Scientist: An isoleucine near the C terminus marks the site on our target, a putative endonuclease from Bacteroidota. The binder is an antibody Fv, numbered sequentially along each chain.

Target: MFTVYILFSKQLQKYYVGYSSKNAQDRLKEHLYNHKGFTAKAKDWNIIYKIEMNSKSEALMLERKIKKIGAKRFLNEIASR

Starting binder: VH: QVQLQESGPGLVKPSETLSLTCTVSGFSMEIGALHWVRQAPGKGLEWLGVILGWLFSRYNTPFTSRLTISVDTSKNQFSLKLSSVTAADTAVYYCARIKDLALRHWGQGTLVTVSS VL: EIVLTQSPDFQSVTPKEKVTITCRASQSIENLLHWYQQKPDQSPKLLIKHASELASGIPSRFSGSGSGTDFTLTINSLEAEDAATYYCQQNDISSATFGQGTKLEIK

Backbone model:
């Protein structure tokens, strides 16, 4: 089981897109603990979208598509108002 | 304005392949998901499958061996093919577009009858 | 596999009464439960998304509640045009499941 997720930081006004073999909440905790990388720039990251995929290849394909299009645009077309 | 319209033959013989097209307009084909749903006469709604992000298709378990969902973005068309049909496949077939994780936009549906 | 079970299957009701339809999921689906109305010979129409959010253009007499496994659609002061079949549906981006439907008739 693989999760594709989108985090948002109101402080940074930035999105982060990732995938993991872990559920999105556990992965969020790792991001908030992490002292390096993009997500270390803020402590107010929240999960604003998540979906479980049955295979790693499907999760990677979806993650790459969301990154290419942009998370905000993807949410507006699919998962938000 | 978003529009979806199903089309295809209304009559299909048993053992043959049912083939339908959903023609769409009013939204970006670059992203999103389009679902197919059917309804046998007098029965409830049955989910068939989805084409996700124009990347891959996923099917309801009973249909995995018989169902293909595809897209031609140059024609704004989605296709459904269901092989080896029987009378149990007689139904109204709908295409529907996801928005906010709900099936927000639906086509008008097209009846397909499987009969000799 | 998630199974959605609606209750009742059928109900004959008097105009202006309050109607309650339930949907139970076989496992938790959080708030990813949607309600649709289908009149004879028409396509389904979205009423409620995410358990409780009224869709655009839907009259305020419709409301939804619940989370997890137990969900309710309520019609306050039923109107004649509300005669229809109502479906609950679980959906994420990659799969969907419908309840069996609840048919409302108005005398």
């Amino acid at each position: 089981m693989f999760t594709v997720y989108i985090l948002f930081s109101k402080q940074l006004q930035k999105y982060y897109v990732g995938y993991s073999s872990k559920n999105a909440q556990d992965r969020l905790k790792e991001h908030l603990y992490n002292h390096k990388g993009f997500t270390a720039k803020a402590k107010d990251w929240n999960i604003i979208y998540k979906i479980e995929m049955n295979s790693k290849s499907e999760a990677l394909m979806l993650e790459r598509k969301i990154k290419k299009i942009g998370a905000k645009r993807f949410l507006n077309e699919i998962a938000s108002r | 304005q978003v529009q979806l319209q199903e089309s295809g033959p209304g009559l299909v013989k048993p053992s043959e392949t049912l083939s339908l097209t959903c023609t769409v307009s009013g939204f970006s084909m670059e992203i999103g998901a389009l679902h197919w749903v059917r309804q046998a006469p007098g029965k409830g709604l049955e989910w068939l499958g989805v084409i996700l992000g124009w990347l891959f298709s996923r099917y309801n378990t009973p249909f995995t061996s018989r169902l293909t969902i595809s897209v031609d973005t140059s024609k704004n068309q989605f296709s459904l093919k269901l092989s080896s049909v029987t009378a149990a496949d007689t139904a109204v077939y709908y295409c529907a577009r996801i928005k906010d994780l709900a099936l927000r936009h639906w086509g008008q549906g097209t009846l397909v009858t499987v009969s000799s | 596999e998630i199974v959605l079970t609606q209750s009742p299957d059928f109900q004959s009701v008097t105009p202006k009464e309050k109607v309650t339809i339930t949907c139970r999921a076989s496992q938790s689906i959080e708030n990813l439960l949607h309600w649709y109305q289908q009149k004879p010979d028409q396509s389904p129409k979205l009423l409620i998304k995410h358990a409780s959010e009224l869709a655009s253009g839907i009259p305020s007499r419709f409301s939804g509640s619940g989370s997890g496994t137990d969900f309710t659609l309520t019609i306050n002061s039923l109107e004649a045009e509300d005669a229809a079949t109502y479906y609950c549906q679980q959906n994420d981006i990659s799969s969907a499941t419908f309840g069996q439907g609840t048919k409302l008739e108005i005398k």

How do they meet?

Colleague: All structures and binding effects here are computed, not measured. That isoleucine, target Ile78, forms backbone hydrogen bonds with heavy Asp100 and Leu101 and touches light Ile93. Heavy Ile31, Leu55 and Phe56 rest against the target's helices, while heavy Glu30, Arg58 and Arg97 form salt bridges with target Arg73, Glu58 and Glu77, respectively.

Scientist: Would heavy G53L, F56L and D100Q together be a step backward?

Colleague: No, a predicted step forward, and this mutant becomes the parent sequence. Heavy Gly53 only grazes target Lys65, whereas leucine packs against Lys65, Ile69 and Phe74, plausibly filling a hydrophobic gap. Heavy Leu56 keeps target Glu58 but loses Met53 and Met61. Heavy Gln100 hydrogen-bonds to the target backbone at Asn76 and Glu77 instead of Ile78, while heavy Glu30 and Lys99 lose hydrogen bonds. No single change can take the credit.

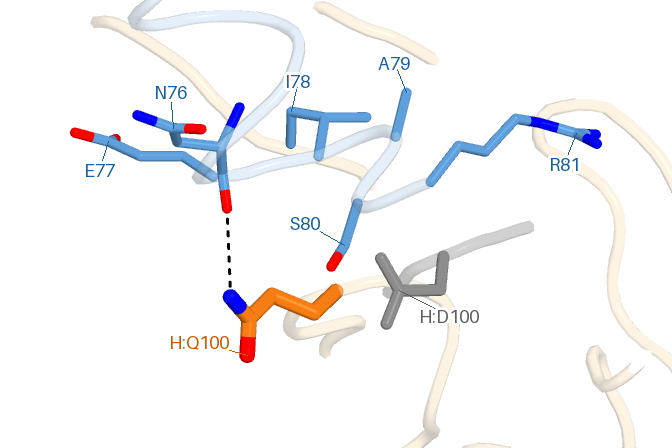
Heavy D100Q, with the old side chain gray, the new one orange and target Asn76 through Arg81 blue. These views use one predicted model apiece and draw its polar contacts as dashes; the text goes by what most predictions agree on, which may be fewer bonds.

Scientist: Does heavy R58N leave binding intact?

Colleague: No, it impairs predicted binding. In the parent sequence, the arginine brushes target Glu52 and Met53, while asparagine makes no lasting contact. Losing a positive charge near that glutamate may matter.

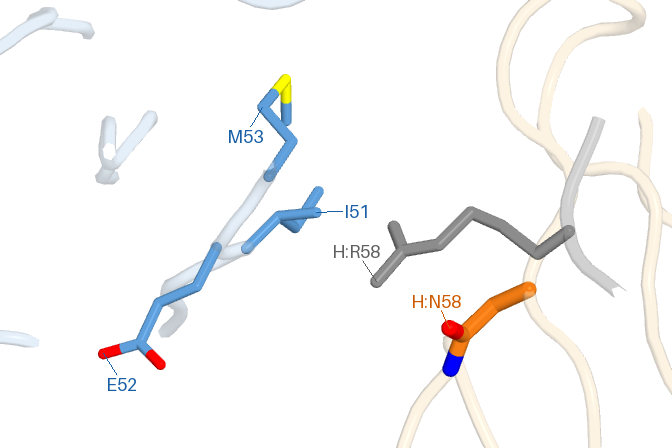
Heavy R58N beside target Ile51, Glu52 and Met53.

Scientist: Is the mutant with heavy A33W plus light L32W and S94Y a better binder than the parent sequence?

Colleague: No, it is predicted to be far poorer. Originally, heavy Ala33 grazes target Ile78, light Leu32 grazes target Ser80, and light Ser94 rests on target Ile51. Three aromatic replacements may crowd the interface, but the mutant has no reliable placement to confirm that.

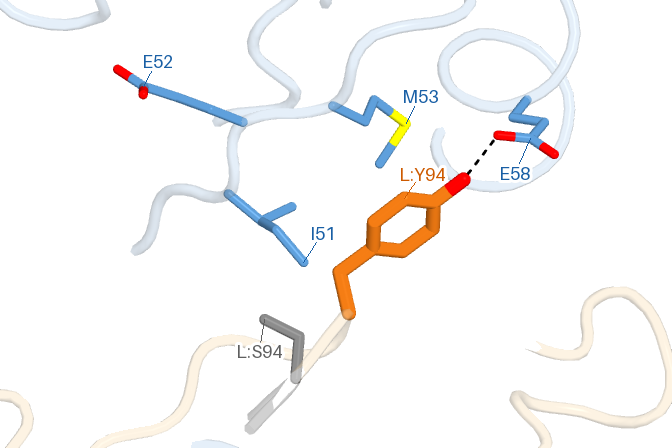
Light S94Y with target Ile51, Glu52, Met53 and Glu58.

Scientist: Is it true that heavy L56K would leave binding unaffected?

Colleague: No, computed binding drops sharply. The leucine lies against target Glu58, so lysine might seem to offer a salt bridge, yet no dependable binding geometry emerges. With target Ile51 and Met53 nearby, this spot probably prefers a nonpolar side chain.

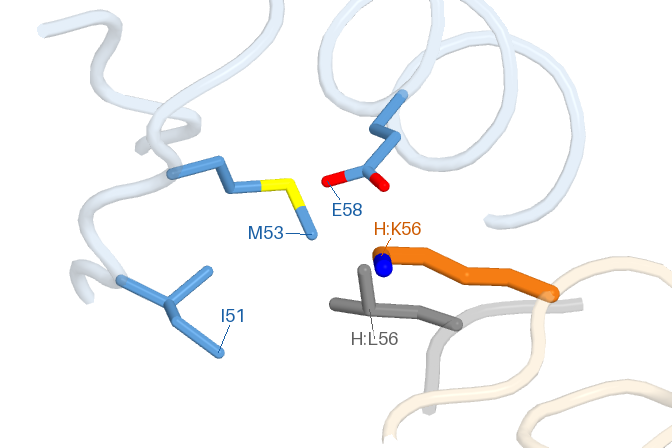
Heavy L56K among target Ile51, Met53 and Glu58.

Scientist: Would heavy I31L and L52D with light D92N set the binder back?

Colleague: Yes, modelled binding worsens greatly, leaving the new contacts uncertain. Heavy Ile31 nestles against target Ile69, Arg73, Glu77 and Ile78, and heavy Leu52 skims target Ile51, Leu62 and Ile78. Light Asp92 has no steady partner. Aspartate in the greasy surroundings of heavy 52 is a reasonable suspect, though it isn't tested alone.

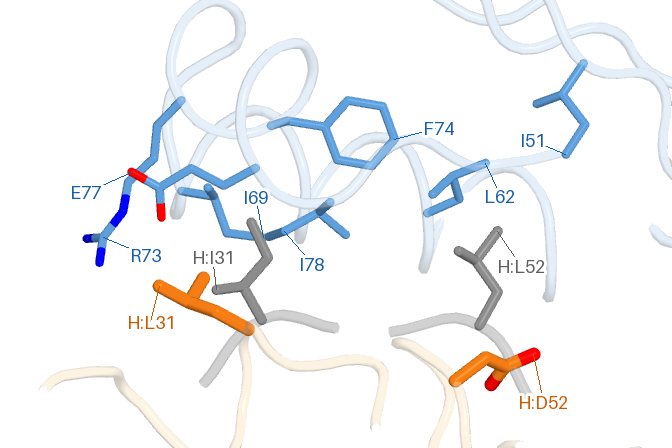
Heavy I31L and L52D with target Ile51, Leu62, Ile69 and Ile78.

Scientist: Does binding hold up with heavy I31K, L55M and L56R?

Colleague: No, it is predicted to suffer badly, and the mutant's position is unresolved. Heavy Leu55 normally covers target Met61 and Lys65. The other changes put charges where heavy Ile31 and Leu56 provide nonpolar packing, possibly repeating the problem with heavy L56K.

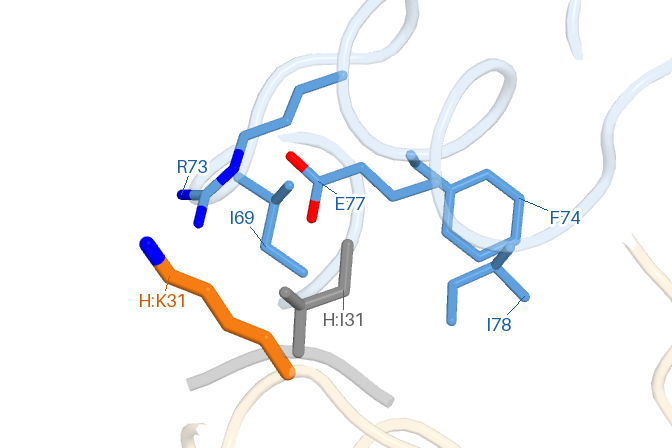
Heavy I31K overlaid on the parent pose, near target Ile69, Arg73 and Glu77.

Scientist: Do heavy L53Y and Q100N with light L32W make a better binder?

Colleague: No, a much poorer one in the prediction, with no trustworthy structure. Tyrosine may overfill the space heavy Leu53 occupies by target Ile69 and Phe74. Shortening heavy Gln100 could also cost its bond to target Asn76, and tryptophan adds bulk near target Ser80.

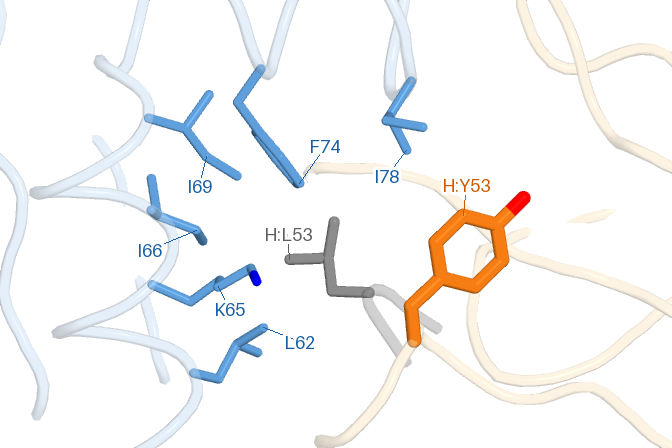
Heavy L53Y overlaid on the parent pose, near target Lys65, Ile69 and Phe74.

Scientist: Would binding be unaffected by heavy E30K and L53R with light D92M?

Colleague: No, it is expected to fall steeply. Heavy Glu30 pairs with target Arg73, which lysine should repel, and arginine brings charge into the hydrophobic seat of heavy Leu53. Light Asp92 has no stable contact to lose. These explanations are inferences, since the mutant cannot be placed confidently.

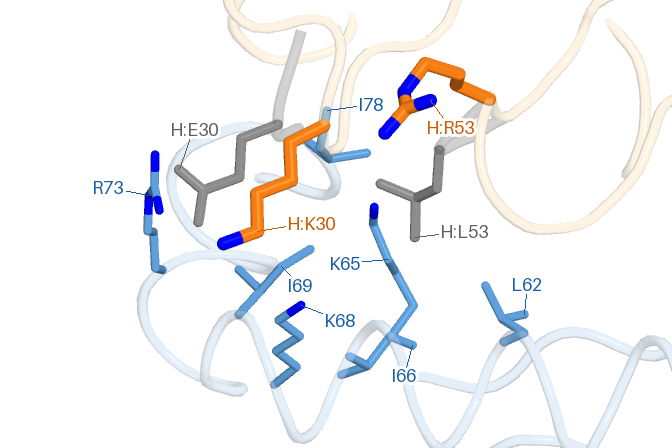
Heavy L53R and E30K overlaid on the parent pose, near target Lys65, Ile69 and Arg73.

Scientist: Would heavy E30D and Q100E with light L32K be a step backward?

Colleague: No, the prediction is more like standing still, so the parent sequence stays. Heavy Asp30 preserves the salt bridge to target Arg73. Heavy Glu100 loses the hydrogen bonds to target Asn76 and Glu77, perhaps offset by heavy Leu101 settling against target Ser80. Light Lys32 only brushes that serine, as leucine does.

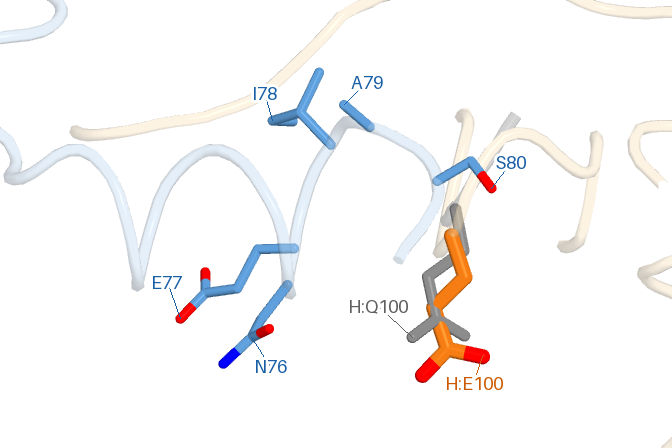
Heavy Q100E alongside target Asn76 through Ser80.

Scientist: Does heavy R58G leave binding intact?

Colleague: No, modelled binding weakens, and the arrangement becomes uncertain. Glycine removes the side chain reaching toward target Glu52 and Met53, and may also loosen the loop.

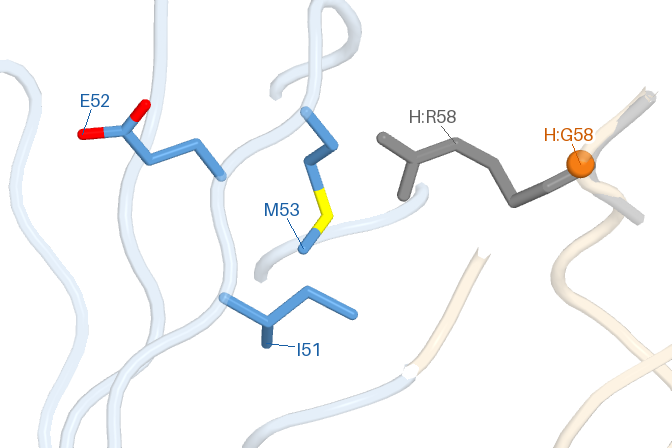
Heavy R58G overlaid on the parent pose, near target Ile51, Glu52 and Met53.

Scientist: Is the heavy E30Y, R58S and K99R mutant better than the parent sequence?

Colleague: No, its predicted binding is poorer, with no clear pose. Tyrosine cannot keep the salt bridge to target Arg73, and heavy Arg58 is lost again. Heavy Lys99, which just reaches target Glu77, is replaced without altering the charge.

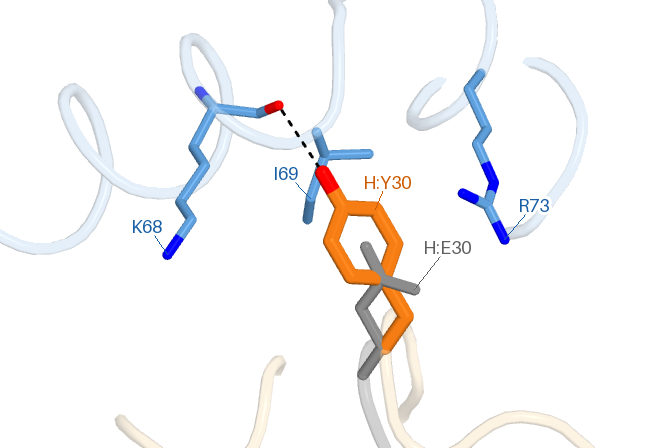
Heavy E30Y with target Lys68, Ile69 and Arg73.

Scientist: Is it true that light H50N would leave binding unaffected?

Colleague: Yes, computed binding is essentially unaffected. Histidine and asparagine both make only glancing contact with target Ser80, so little seems at stake. The change is not kept.

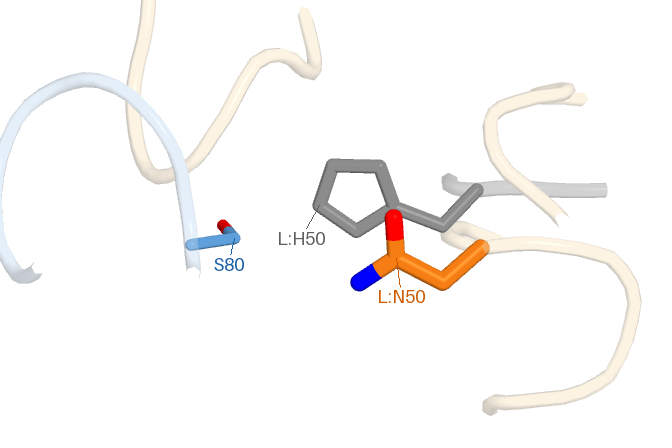
Light H50N beside target Ser80.

Scientist: Would heavy I31W and L56N with light I93W be a setback?

Colleague: Yes, a large predicted one, with no reliable new contacts. Light Ile93 lies against target Tyr49, Ile51, Phe74, Ile78 and Ala79, and heavy Ile31 is also closely surrounded, so tryptophans may not fit. Asparagine also makes heavy 56 polar.

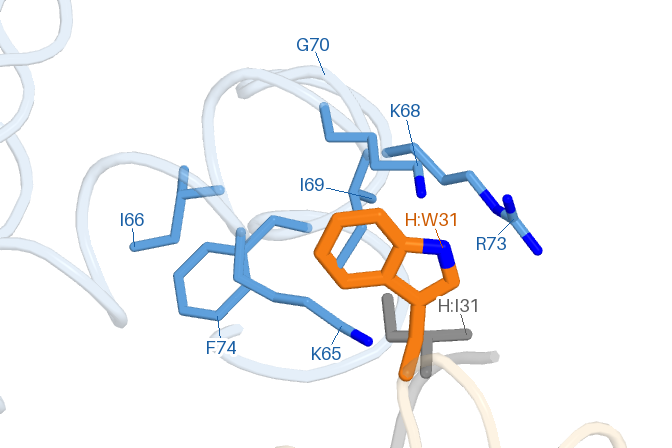
Heavy I31W overlaid on the parent pose, near target Lys65, Ile69 and Arg73.

Scientist: Does binding stay intact with heavy L55Y and L101R plus light I93P?

Colleague: No, it is severely impaired in the prediction, and the docking is unclear. Heavy Leu101 bonds to the backbone of target Ile78 and touches Ala79. Charge there, a ring against target Met61 and Lys65, or proline reshaping the light loop could each be responsible.

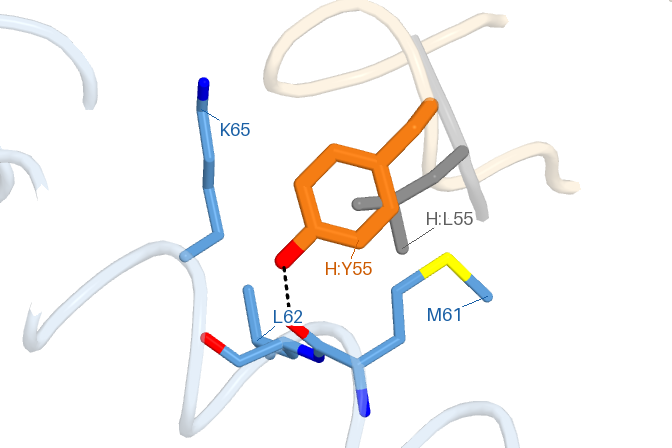
Heavy L55Y with target Met61, Leu62 and Lys65.

Scientist: Does heavy R58L give a better binder?

Colleague: No, a poorer one as modelled, without a settled pose. Leucine, like asparagine and glycine, fails to replace arginine near target Glu52. That suggests charge or reach matters, although the arginine's faint contacts don't explain the loss.

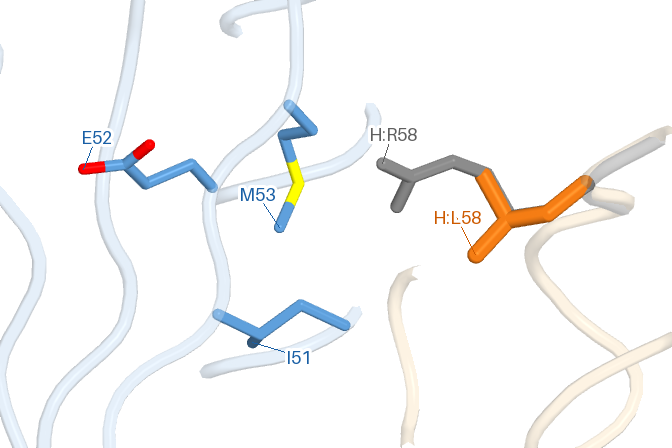
Heavy R58L overlaid on the parent pose, near target Ile51, Glu52 and Met53.

Scientist: Is it true that light I93S would leave binding unaffected?

Colleague: No, predicted binding rises, and this becomes the parent sequence. Serine trades isoleucine's broad packing for a hydrogen bond to target Tyr49. Heavy Ile98 now meets target Ile78, heavy Glu30 regains its backbone bond to target Lys65, and heavy Gln100 swaps packing for a backbone bond to target Ser80. The smaller side chain may let the loops settle differently.

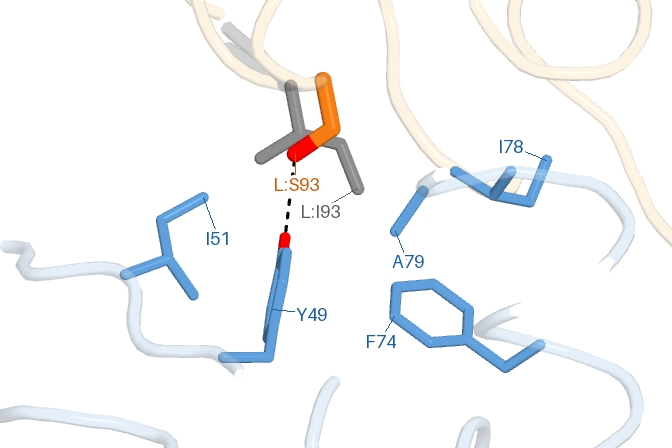
Light I93S with target Tyr49, Ile51, Phe74, Ile78 and Ala79.

Scientist: Would heavy E30D and L55I with light H50Q be a step backward?

Colleague: No, a large predicted step forward, and all three are kept. Heavy Ile55 adds target Glu58 and Leu62 to the leucine's contacts with Met61 and Lys65, so its branching may suit that helix. Heavy Leu53 gains target Leu62, and heavy Leu101 gains target Asn76 and a backbone bond with Glu77.

There are losses too. Heavy Asp30 keeps its backbone bond but drops the salt bridge, and light Gln50 gives up the hydrogen bond and packing that histidine by now has with target Ser80. Heavy Ile31 leaves target Glu77, heavy Leu56 leaves target Glu58, and heavy Gln100 loses its bond to target Asn76. The gain belongs to the combination.

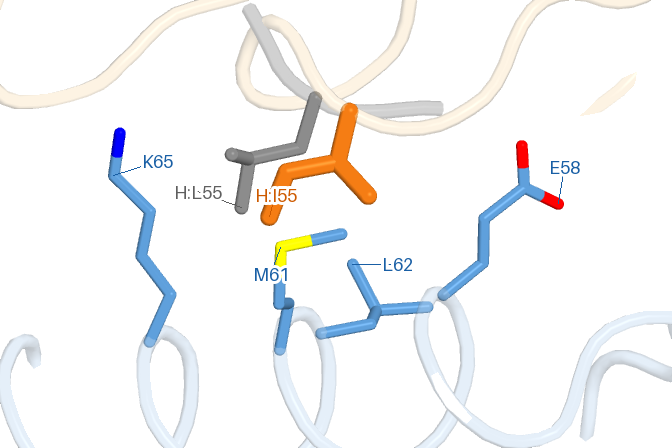
Heavy L55I with target Glu58, Met61, Leu62 and Lys65.

Scientist: Which design comes out best overall?

Colleague: That mutant, which is predicted to bind far better than the start, with a confidently modelled interface. It carries heavy E30D, G53L, L55I, F56L and D100Q, plus light H50Q and I93S.

Its sequence: VH: QVQLQESGPGLVKPSETLSLTCTVSGFSMDIGALHWVRQAPGKGLEWLGVILLWILSRYNTPFTSRLTISVDTSKNQFSLKLSSVTAADTAVYYCARIKQLALRHWGQGTLVTVSS VL: EIVLTQSPDFQSVTPKEKVTITCRASQSIENLLHWYQQKPDQSPKLLIKQASELASGIPSRFSGSGSGTDFTLTINSLEAEDAATYYCQQNDSSSATFGQGTKLEIK

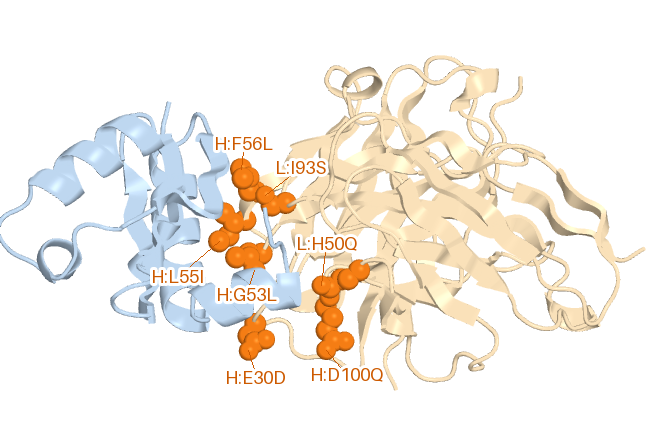
The final complex, with the target pale blue, the binder pale orange and changed side chains as orange spheres.

Scientist: So what does this target want from a binder?

Colleague: The predictions favor medium-sized aliphatic side chains at heavy 31, 53, 55 and 56, covering target Ile51, Met53, Met61, Leu62, Ile69, Phe74 and Ile78. Heavy Gln100 and Leu101 hold target Glu77 through backbone hydrogen bonds. Small, polar serine suits light 93, where it bonds to target Tyr49 and Arg81. Arginine is preferred at heavy 58, finally bonding to the backbone of target Glu52, and either acidic residue is accommodated at heavy 30.

The clearest things to avoid are lysine at heavy 56 and replacing heavy Arg58. Positive charges or large rings at heavy 30, 31 and 53 also look unfavorable, though that evidence comes only from combined changes.